Student: The target is a PHD-type domain-containing protein from Dreissena polymorpha.

Target sequence: MPPKKSNRNNCEDCKKEVGSDDKALVCCVCEKWHHINCQHVPMDDYKFLTKSDDSIQWYCKSCRGASQKLLKMLTLVSKRQDQLEEEVKKYTVD

Starting nanobody, numbered sequentially: QVQLVESGGGSVQAGGSLRLSCAASGSTISDYPMAWFRQAPGKGREGVAVIRDGQPGFDAVKGRFTISQDNAKNTLYLQMNSLKPEDTAMYYCAAAENLNYQVPGLHEDEYDYWGQGTQVTVSS

This is the structural model for those sequences.
Amino acid sequence: MPPKKSNRNNCEDCKKEVGSDDKALVCCVCEKWHHINCQHVPMDDYKFLTKSDDSIQWYCKSCRGASQKLLKMLTLVSKRQDQLEEEVKKYTVD
Amino acid sequence: QVQLVESGGGSVQAGGSLRLSCAASGSTISDYPMAWFRQAPGKGREGVAVIRDGQPGFDAVKGRFTISQDNAKNTLYLQMNSLKPEDTAMYYCAAAENLNYQVPGLHEDEYDYWGQGTQVTVSS
């Protein structure tokens, strides 16, 4: 089955095509296109990103939020792991 | 300086295919973001495909055109399939000193080096 190609260039936010004249960015995480107007990216920021190298990465609003939530979850899991390790110590002799 | 020379243009019936070549000299193309542009009569240049670090980028023609490069031959290619009369244009090879892969890379002012172009004519 051939891959589905027809929606590759659609903006994830408005679902309209990213045309050759449109200002848009592909998110480095979800790999979806977003018009800069839909993501509220100022034109000056877009122009700066256009000529930047790989050291600067753009994330869409959704992936930026998901990344923050994931980091918070990892922090909570780490704290719980520390708590379990302290409880295990209570069962060791001496 | 990068020098770019396009070839492979010609006339073809709608539904046909063509493969364009862009021979580069003076620099190694793998060091540059590369693109194909086209310009129909009375219109501005528009980008059709972009490649960077061997990876194709924005797909301006919805899977009908495939950009690729052969680093051993220092040559950029555009495979054009399912051609339509609206694809009739002068096609240009272009290279940029820098271009963020997260942008479409479809505006001519983003590119620094240009070839002379090769004509593609698609008849109905």
């Amino acid at each position: 089955m051939p891959p589905k190609k027809s929606n590759r260039n659609n903006c994830e936010d408005c679902k309209k095509e990213v045309g050759s004249d449109d200002k848009a960015l592909v998110c480095c995480v979800c790999e979806k296109w977003h018009h800069i107007n839909c993501q509220h990216v100022p034109m000056d920021d877009y122009k700066f990103l256009t000529k930047s190298d790989d050291s600067i990465q753009w994330y869409c609003k959704s992936c930026r939020g998901a990344s923050q939530k994931l980091l918070k979850m990892l922090t909570l899991v780490s704290k719980r792991q520390d708590q379990l390790e302290e409880e295990v110590k209570k069962y060791t002799v001496d | 300086q990068v020098q770019l020379v396009e070839s492979g243009g010609g006339s073809v019936q709608a539904g046909g295919s063509l493969r364009l070549s862009c021979a580069a000299s003076g620099s190694t193309i793998s060091d540059y973001p590369m693109a194909w542009f086209r310009q129909a009569p009375g219109k501005g240049r528009e980008g059709v495909a972009v490649i960077r670090d061997g990876q194709p980028g924005f797909d301006a023609v919805k899977g009908r055109f495939t950009i690729s490069q052969d680093n051993a031959k220092n040559t950029l290619y555009l495979q054009m399939n399912s051609l339509k009369p609206e694809d009739t244009a002068m096609y240009y090879c272009a290279a940029a000193e820098n271009l963020n892969y997260q942008v479409p890379g479809l505006h001519e002012d983003e590119y620094d080096y240009w070839g002379q172009g090769t004509q593609v004519t698609v008849s109905s």

Tutor: All structures and binding changes here are computed, not measured, and each outcome reflects how a model rates that variant's predicted interface.

Student: The first round is Q102R, in the nanobody's CDR3. Q102 pairs backbones with target V26, hydrogen-bonds to the backbones of target V26 and W58, and packs against both and Q57. What happens?

Tutor: It is expected to hurt badly, and no reliable binding pose emerges. Arginine is longer and charged, and probably cannot reproduce the fit of glutamine's amide. The starting design remains our template.

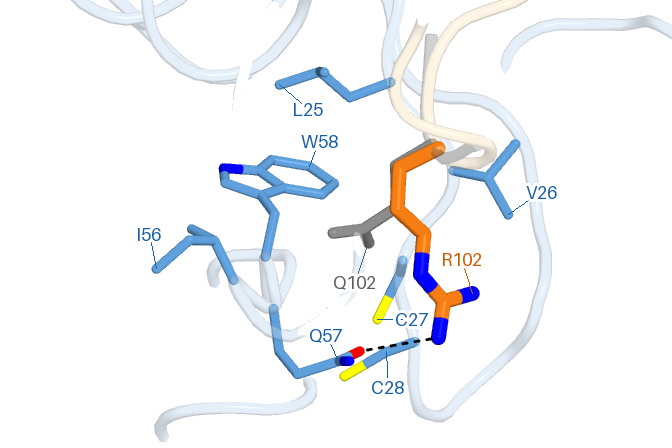
Q102R near target V26, Q57 and W58, with the old side chain gray, the new one orange and target residues blue. Only one of the repeated predictions is pictured each time, with dashes for its possible hydrogen bonds; the text counts only contacts that most of the models share.

Student: What about N98D+Y101G, both in CDR3? N98 makes a backbone hydrogen bond to target K51, while Y101 only grazes target V26, C28, D54 and Q57.

Tutor: The pair is predicted to diminish binding sharply, leaving the pose uncertain. Aspartate might be repelled by target D53 and D54, or glycine might loosen the loop. Neither mutation is kept.

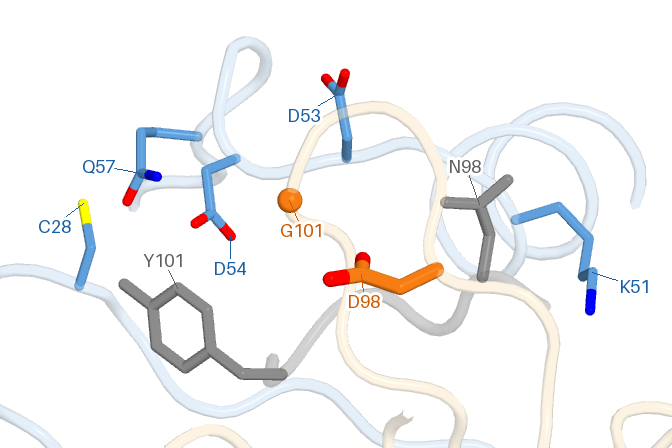
N98D+Y101G overlaid on the template's pose, near target K51, D53, D54 and Q57.

Student: Next in CDR3 is L99T+E110T. L99 brushes target T50 and S52. E110 rests on target T50 and makes a backbone hydrogen bond to K51.

Tutor: These are expected to hurt, so the template stays. T110 keeps the bond but loses the packing, T99 makes little contact, and the pose shifts. Threonine may be too short at 110, though either mutation could be responsible.

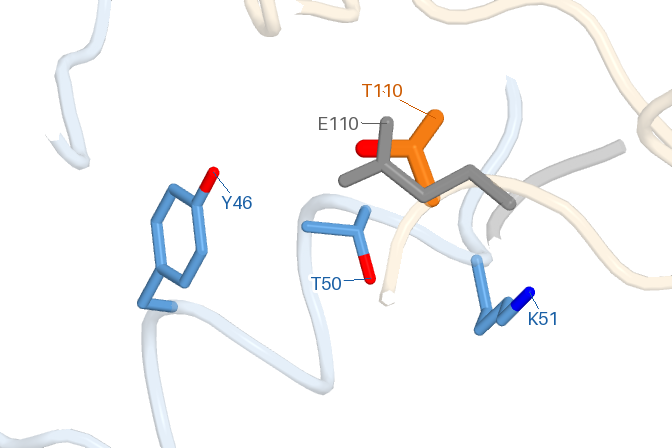
E110T beside target Y46, T50 and K51.

Student: And R52Y+N98S? R52, in CDR2, forms a salt bridge with target D54, and N98 has its backbone bond to target K51.

Tutor: Predicted binding hardly changes, and we keep the template. Y52 finds no stable partner, while S98 retains its bond and adds one to the backbone of target K51. Either the salt bridge matters little here, or the new bond offsets its loss.

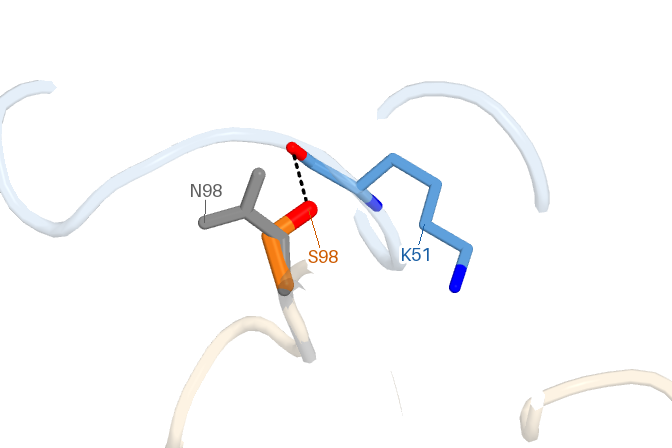
N98S beside target K51.

Student: How does D59Q+Q102F fare? D59, in CDR2, makes a backbone hydrogen bond to target N9, and Q102 bonds to target V26 and W58.

Tutor: A steep drop in binding is predicted, with no dependable pose, so both are discarded. Phenylalanine cannot make glutamine's side-chain hydrogen bonds, a plausible cause, although D59Q may contribute.

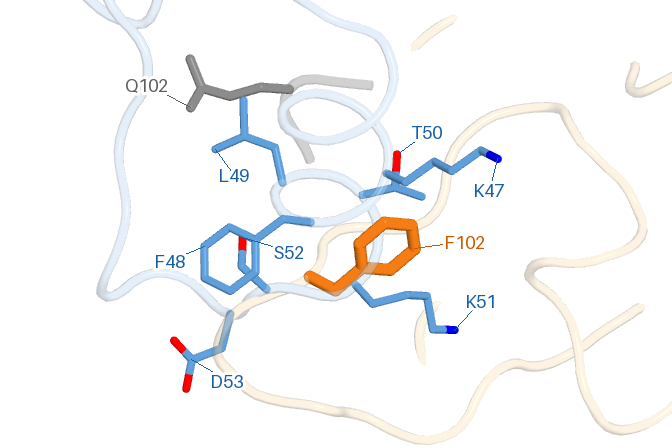
Q102F overlaid on the template's pose, near target L49, T50, K51 and S52.

Student: Then comes Y101L, replacing the tyrosine that skims target V26, C28, D54 and Q57.

Tutor: It is expected to be neutral, and the template stands. Leucine just brushes target V26, suggesting that the aromatic ring adds little.

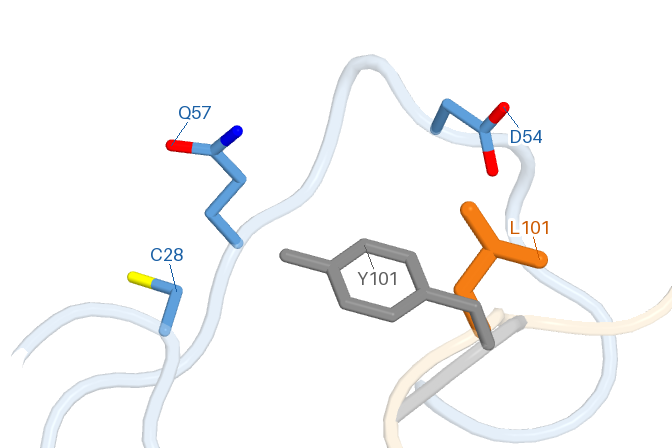
Y101L near target C28, D54 and Q57.

Student: What of N98R+Y101R? Again, N98 bonds to target K51, and Y101 has only glancing contacts.

Tutor: Together they are predicted to boost binding, and this becomes the template. R98 packs against target K51 and S52. R101 lies against target D54, adding a backbone hydrogen bond and a salt bridge. Nanobody N100 also gains a bond to the backbone of target D53, and nanobody H107 to those of target S20 and D22. Long, positive side chains plausibly suit the target's acidic D53–D54 loop, but the credit belongs to the pair.

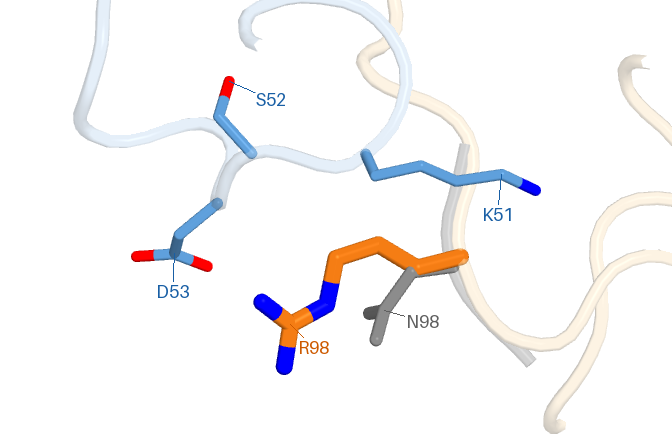
N98R beside target K51, S52 and D53.

Student: Now R101Q. R101 meets target D54 through packing, a backbone hydrogen bond and the salt bridge.

Tutor: Binding is predicted to hold steady, and the template keeps arginine. Glutamine preserves the packing and backbone bond without the salt bridge, so positive charge seems dispensable at 101.

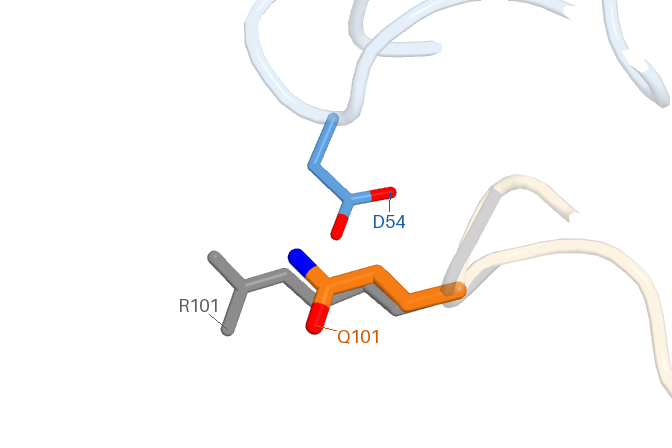
R101Q beside target D54.

Student: And L99T+E110D? In this template, L99 lightly touches target T50 and D54, while E110 hydrogen-bonds to target Y46 and packs on T50.

Tutor: That combination is expected to hurt severely, and it yields no trustworthy pose. Aspartate keeps the charge but may fall short of target Y46. Both rounds that shorten E110 also carry L99T, however, so the blame stays shared. Neither mutation goes forward.

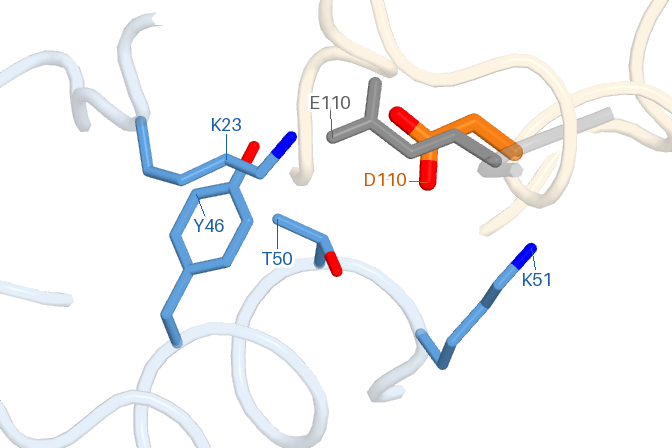
E110D near target K23, Y46, T50 and K51.

Student: What does R52K do? In the current template, this CDR2 arginine has no consistent contact with the target.

Tutor: It is expected to help, and it joins the template. Lysine forms a salt bridge with target D54, although nanobody R98 stops packing on target S52, and nanobody P104 on target A24. With R101 also at that aspartate, lysine's smaller charged tip may fit more easily than a second arginine.

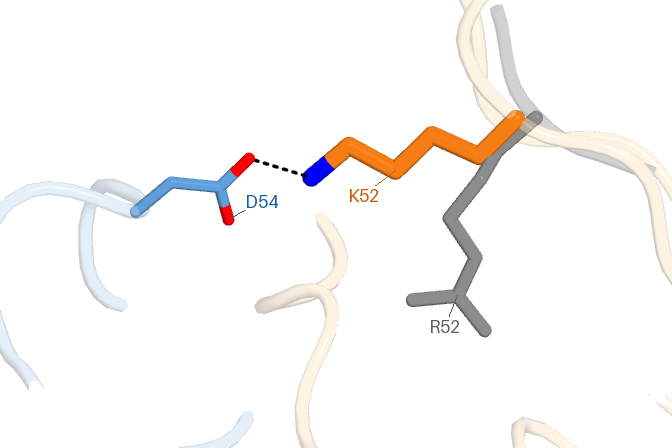
R52K beside target D54.

Student: Back in CDR3, how about P104F? The proline sits against target W33.

Tutor: The swap is predicted to diminish binding, so proline stays. Phenylalanine touches more of the target, reaching N9 and V18 as well as W33. But nanobody F58 loses target W33, nanobody Q102 loses target C28, and nanobody D109 loses its salt bridge to target K23. The large ring may displace its neighbors, and proline's rigidity may be missed.

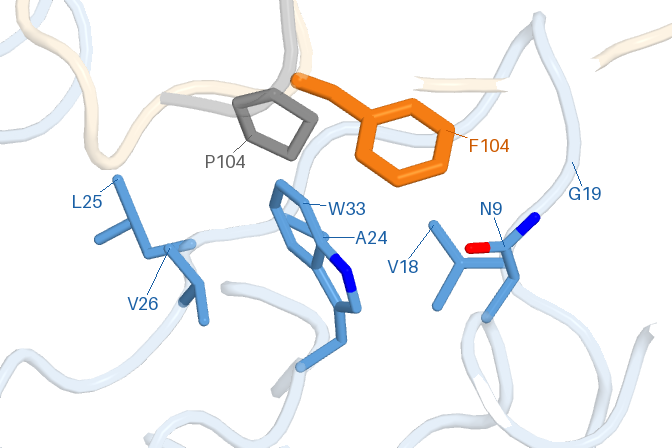
P104F among target N9, V18 and W33.

Student: Next is Q102N+L106P, both in CDR3. Q102 still bonds to target V26 and W58, and packs on C28, Q57 and W58. L106 leans on target W33.

Tutor: Expect these to hurt greatly: the model settles on no convincing pose, and the template is unchanged. Asparagine's amide may not reach far enough, while proline could distort the loop.

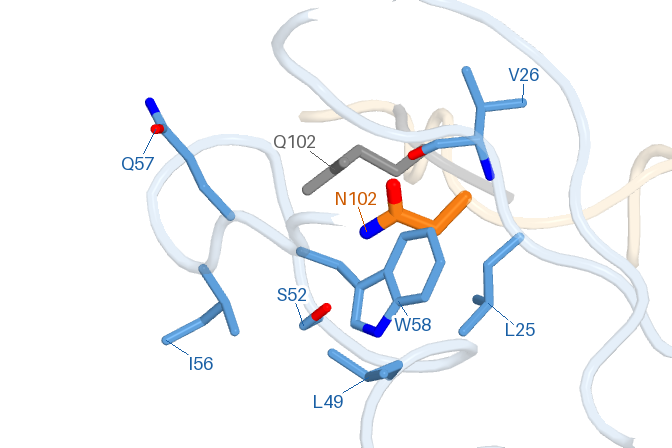
Q102N near target V26, Q57 and W58.

Student: And H107W? This CDR3 histidine bonds to the backbones of target S20 and D22, and packs against D21 and K23.

Tutor: No real change in binding is predicted, so histidine remains. Tryptophan keeps both bonds, adds one to the backbone of target G19, and spreads over target V18, S20 and D22 through A24. Meanwhile nanobody V103 loses target Y46. The site appears roomy, but extra contact brings no clear reward.

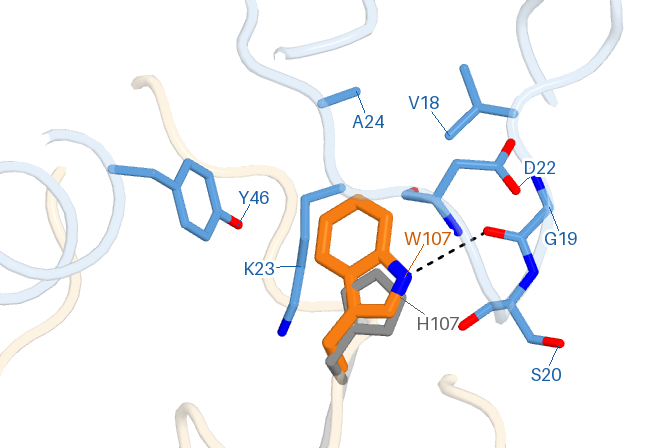
H107W near target V18, G19, S20, D22, K23 and A24.

Student: What about R98S+L106S? R98 now hydrogen-bonds to target K51, packs on K51 and D53, and forms a salt bridge with that aspartate. L106 rests on target W33.

Tutor: Diminished binding is the prediction, and we leave both out. S98 keeps the hydrogen bonds but loses the packing and salt bridge. S106 leaves target W33 for S20, and nanobody D109 loses its bridge to target K23. Two small side chains probably give up too much, though their shares are unclear.

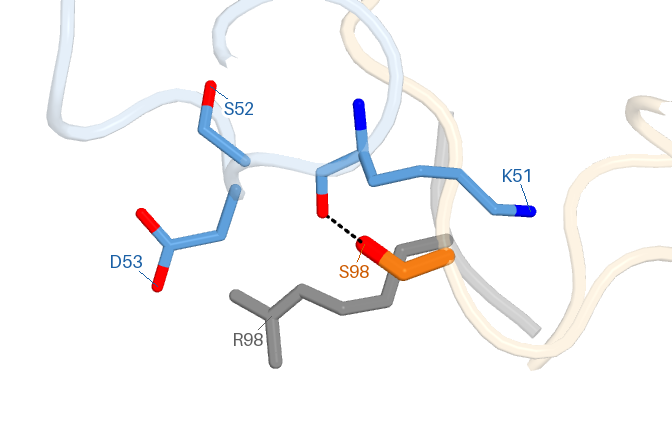
R98S beside target K51, S52 and D53.

Student: How does Q102E fare? The glutamine bonds to the backbones of target V26 and W58, and packs on C28, Q57 and W58.

Tutor: It is expected to hurt, so glutamine is retained. Glutamate preserves the packing and backbone pairing, but its side chain bonds to the backbones of target C28 and W58, losing V26. It has the same shape but lacks the amide's hydrogen donor, and partly burying a charge may be costly.

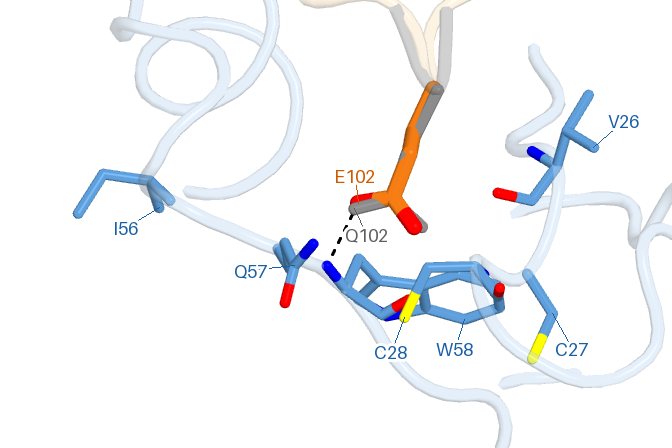
Q102E among target V26, C28, Q57 and W58.

Student: And V103S+L106R, in CDR3? V103 packs against target Y46 and T50, and L106 against target W33.

Tutor: Predicted binding stays about level, so the template holds. S103 hydrogen-bonds to target Y46 and T50. R106 still packs on target W33 and reaches the backbones of V18 and G19, while nanobody D109 loses its bridge to target K23. New polar contacts may balance what is lost.

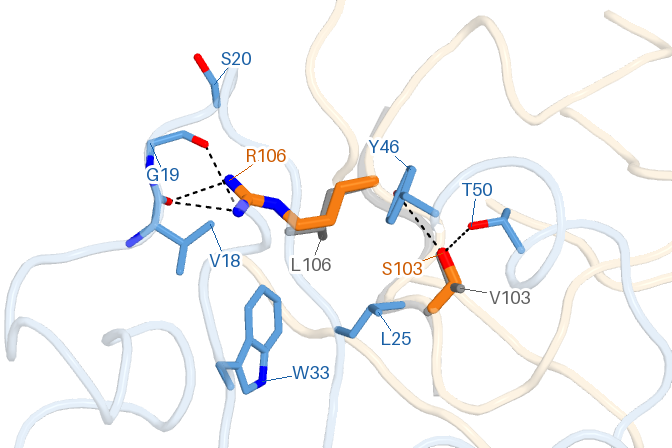
V103S+L106R near target V18, G19, W33, Y46 and T50.

Student: Which design comes out best overall?

Tutor: The one carrying R52K+N98R+Y101R. It is predicted to bind much better than the starting nanobody, with moderate confidence in the interface.

Final sequence: QVQLVESGGGSVQAGGSLRLSCAASGSTISDYPMAWFRQAPGKGREGVAVIKDGQPGFDAVKGRFTISQDNAKNTLYLQMNSLKPEDTAMYYCAAAERLNRQVPGLHEDEYDYWGQGTQVTVSS

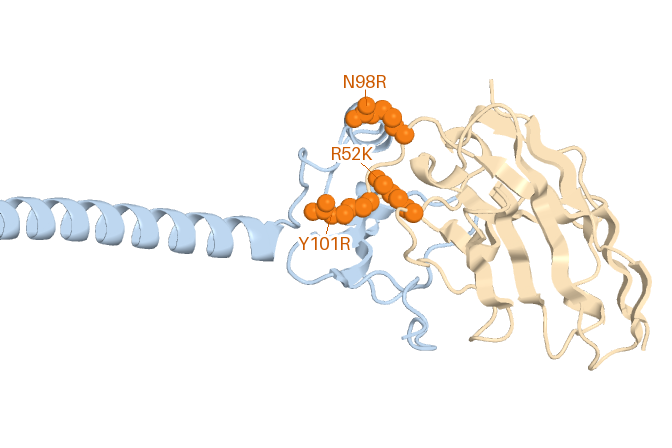
The final complex, with the target pale blue, the nanobody pale orange and side chains that differ from the start as orange spheres.

Student: So what does this target want from a binder?

Tutor: The predictions favor an interface carried mainly by CDR3, with glutamine at 102 bonding to the backbones of target V26 and W58. Every variant replacing it fares worse, and arginine and glutamate each do so alone.

Facing the target's K51–D54 stretch, they favor lysine at 52 and arginines at 98 and 101, though glutamine serves equally at 101. Nanobody N100, never mutated, hydrogen-bonds along the same loop.

Against target W33, proline at 104 is preferred to bulky phenylalanine. Nearby positions look more permissive: 107 takes histidine or tryptophan, and serine at 103 is tolerated together with arginine at 106.

On evidence from paired mutations only, the predictions favor keeping L99 and E110, the latter reaching target Y46 and T50. They also argue against aspartate at 98 with glycine at 101, and against serines at both 98 and 106. Finally, avoid adding bulk just to touch more of the target, since neither large ring at 104 or 107 improves predicted binding.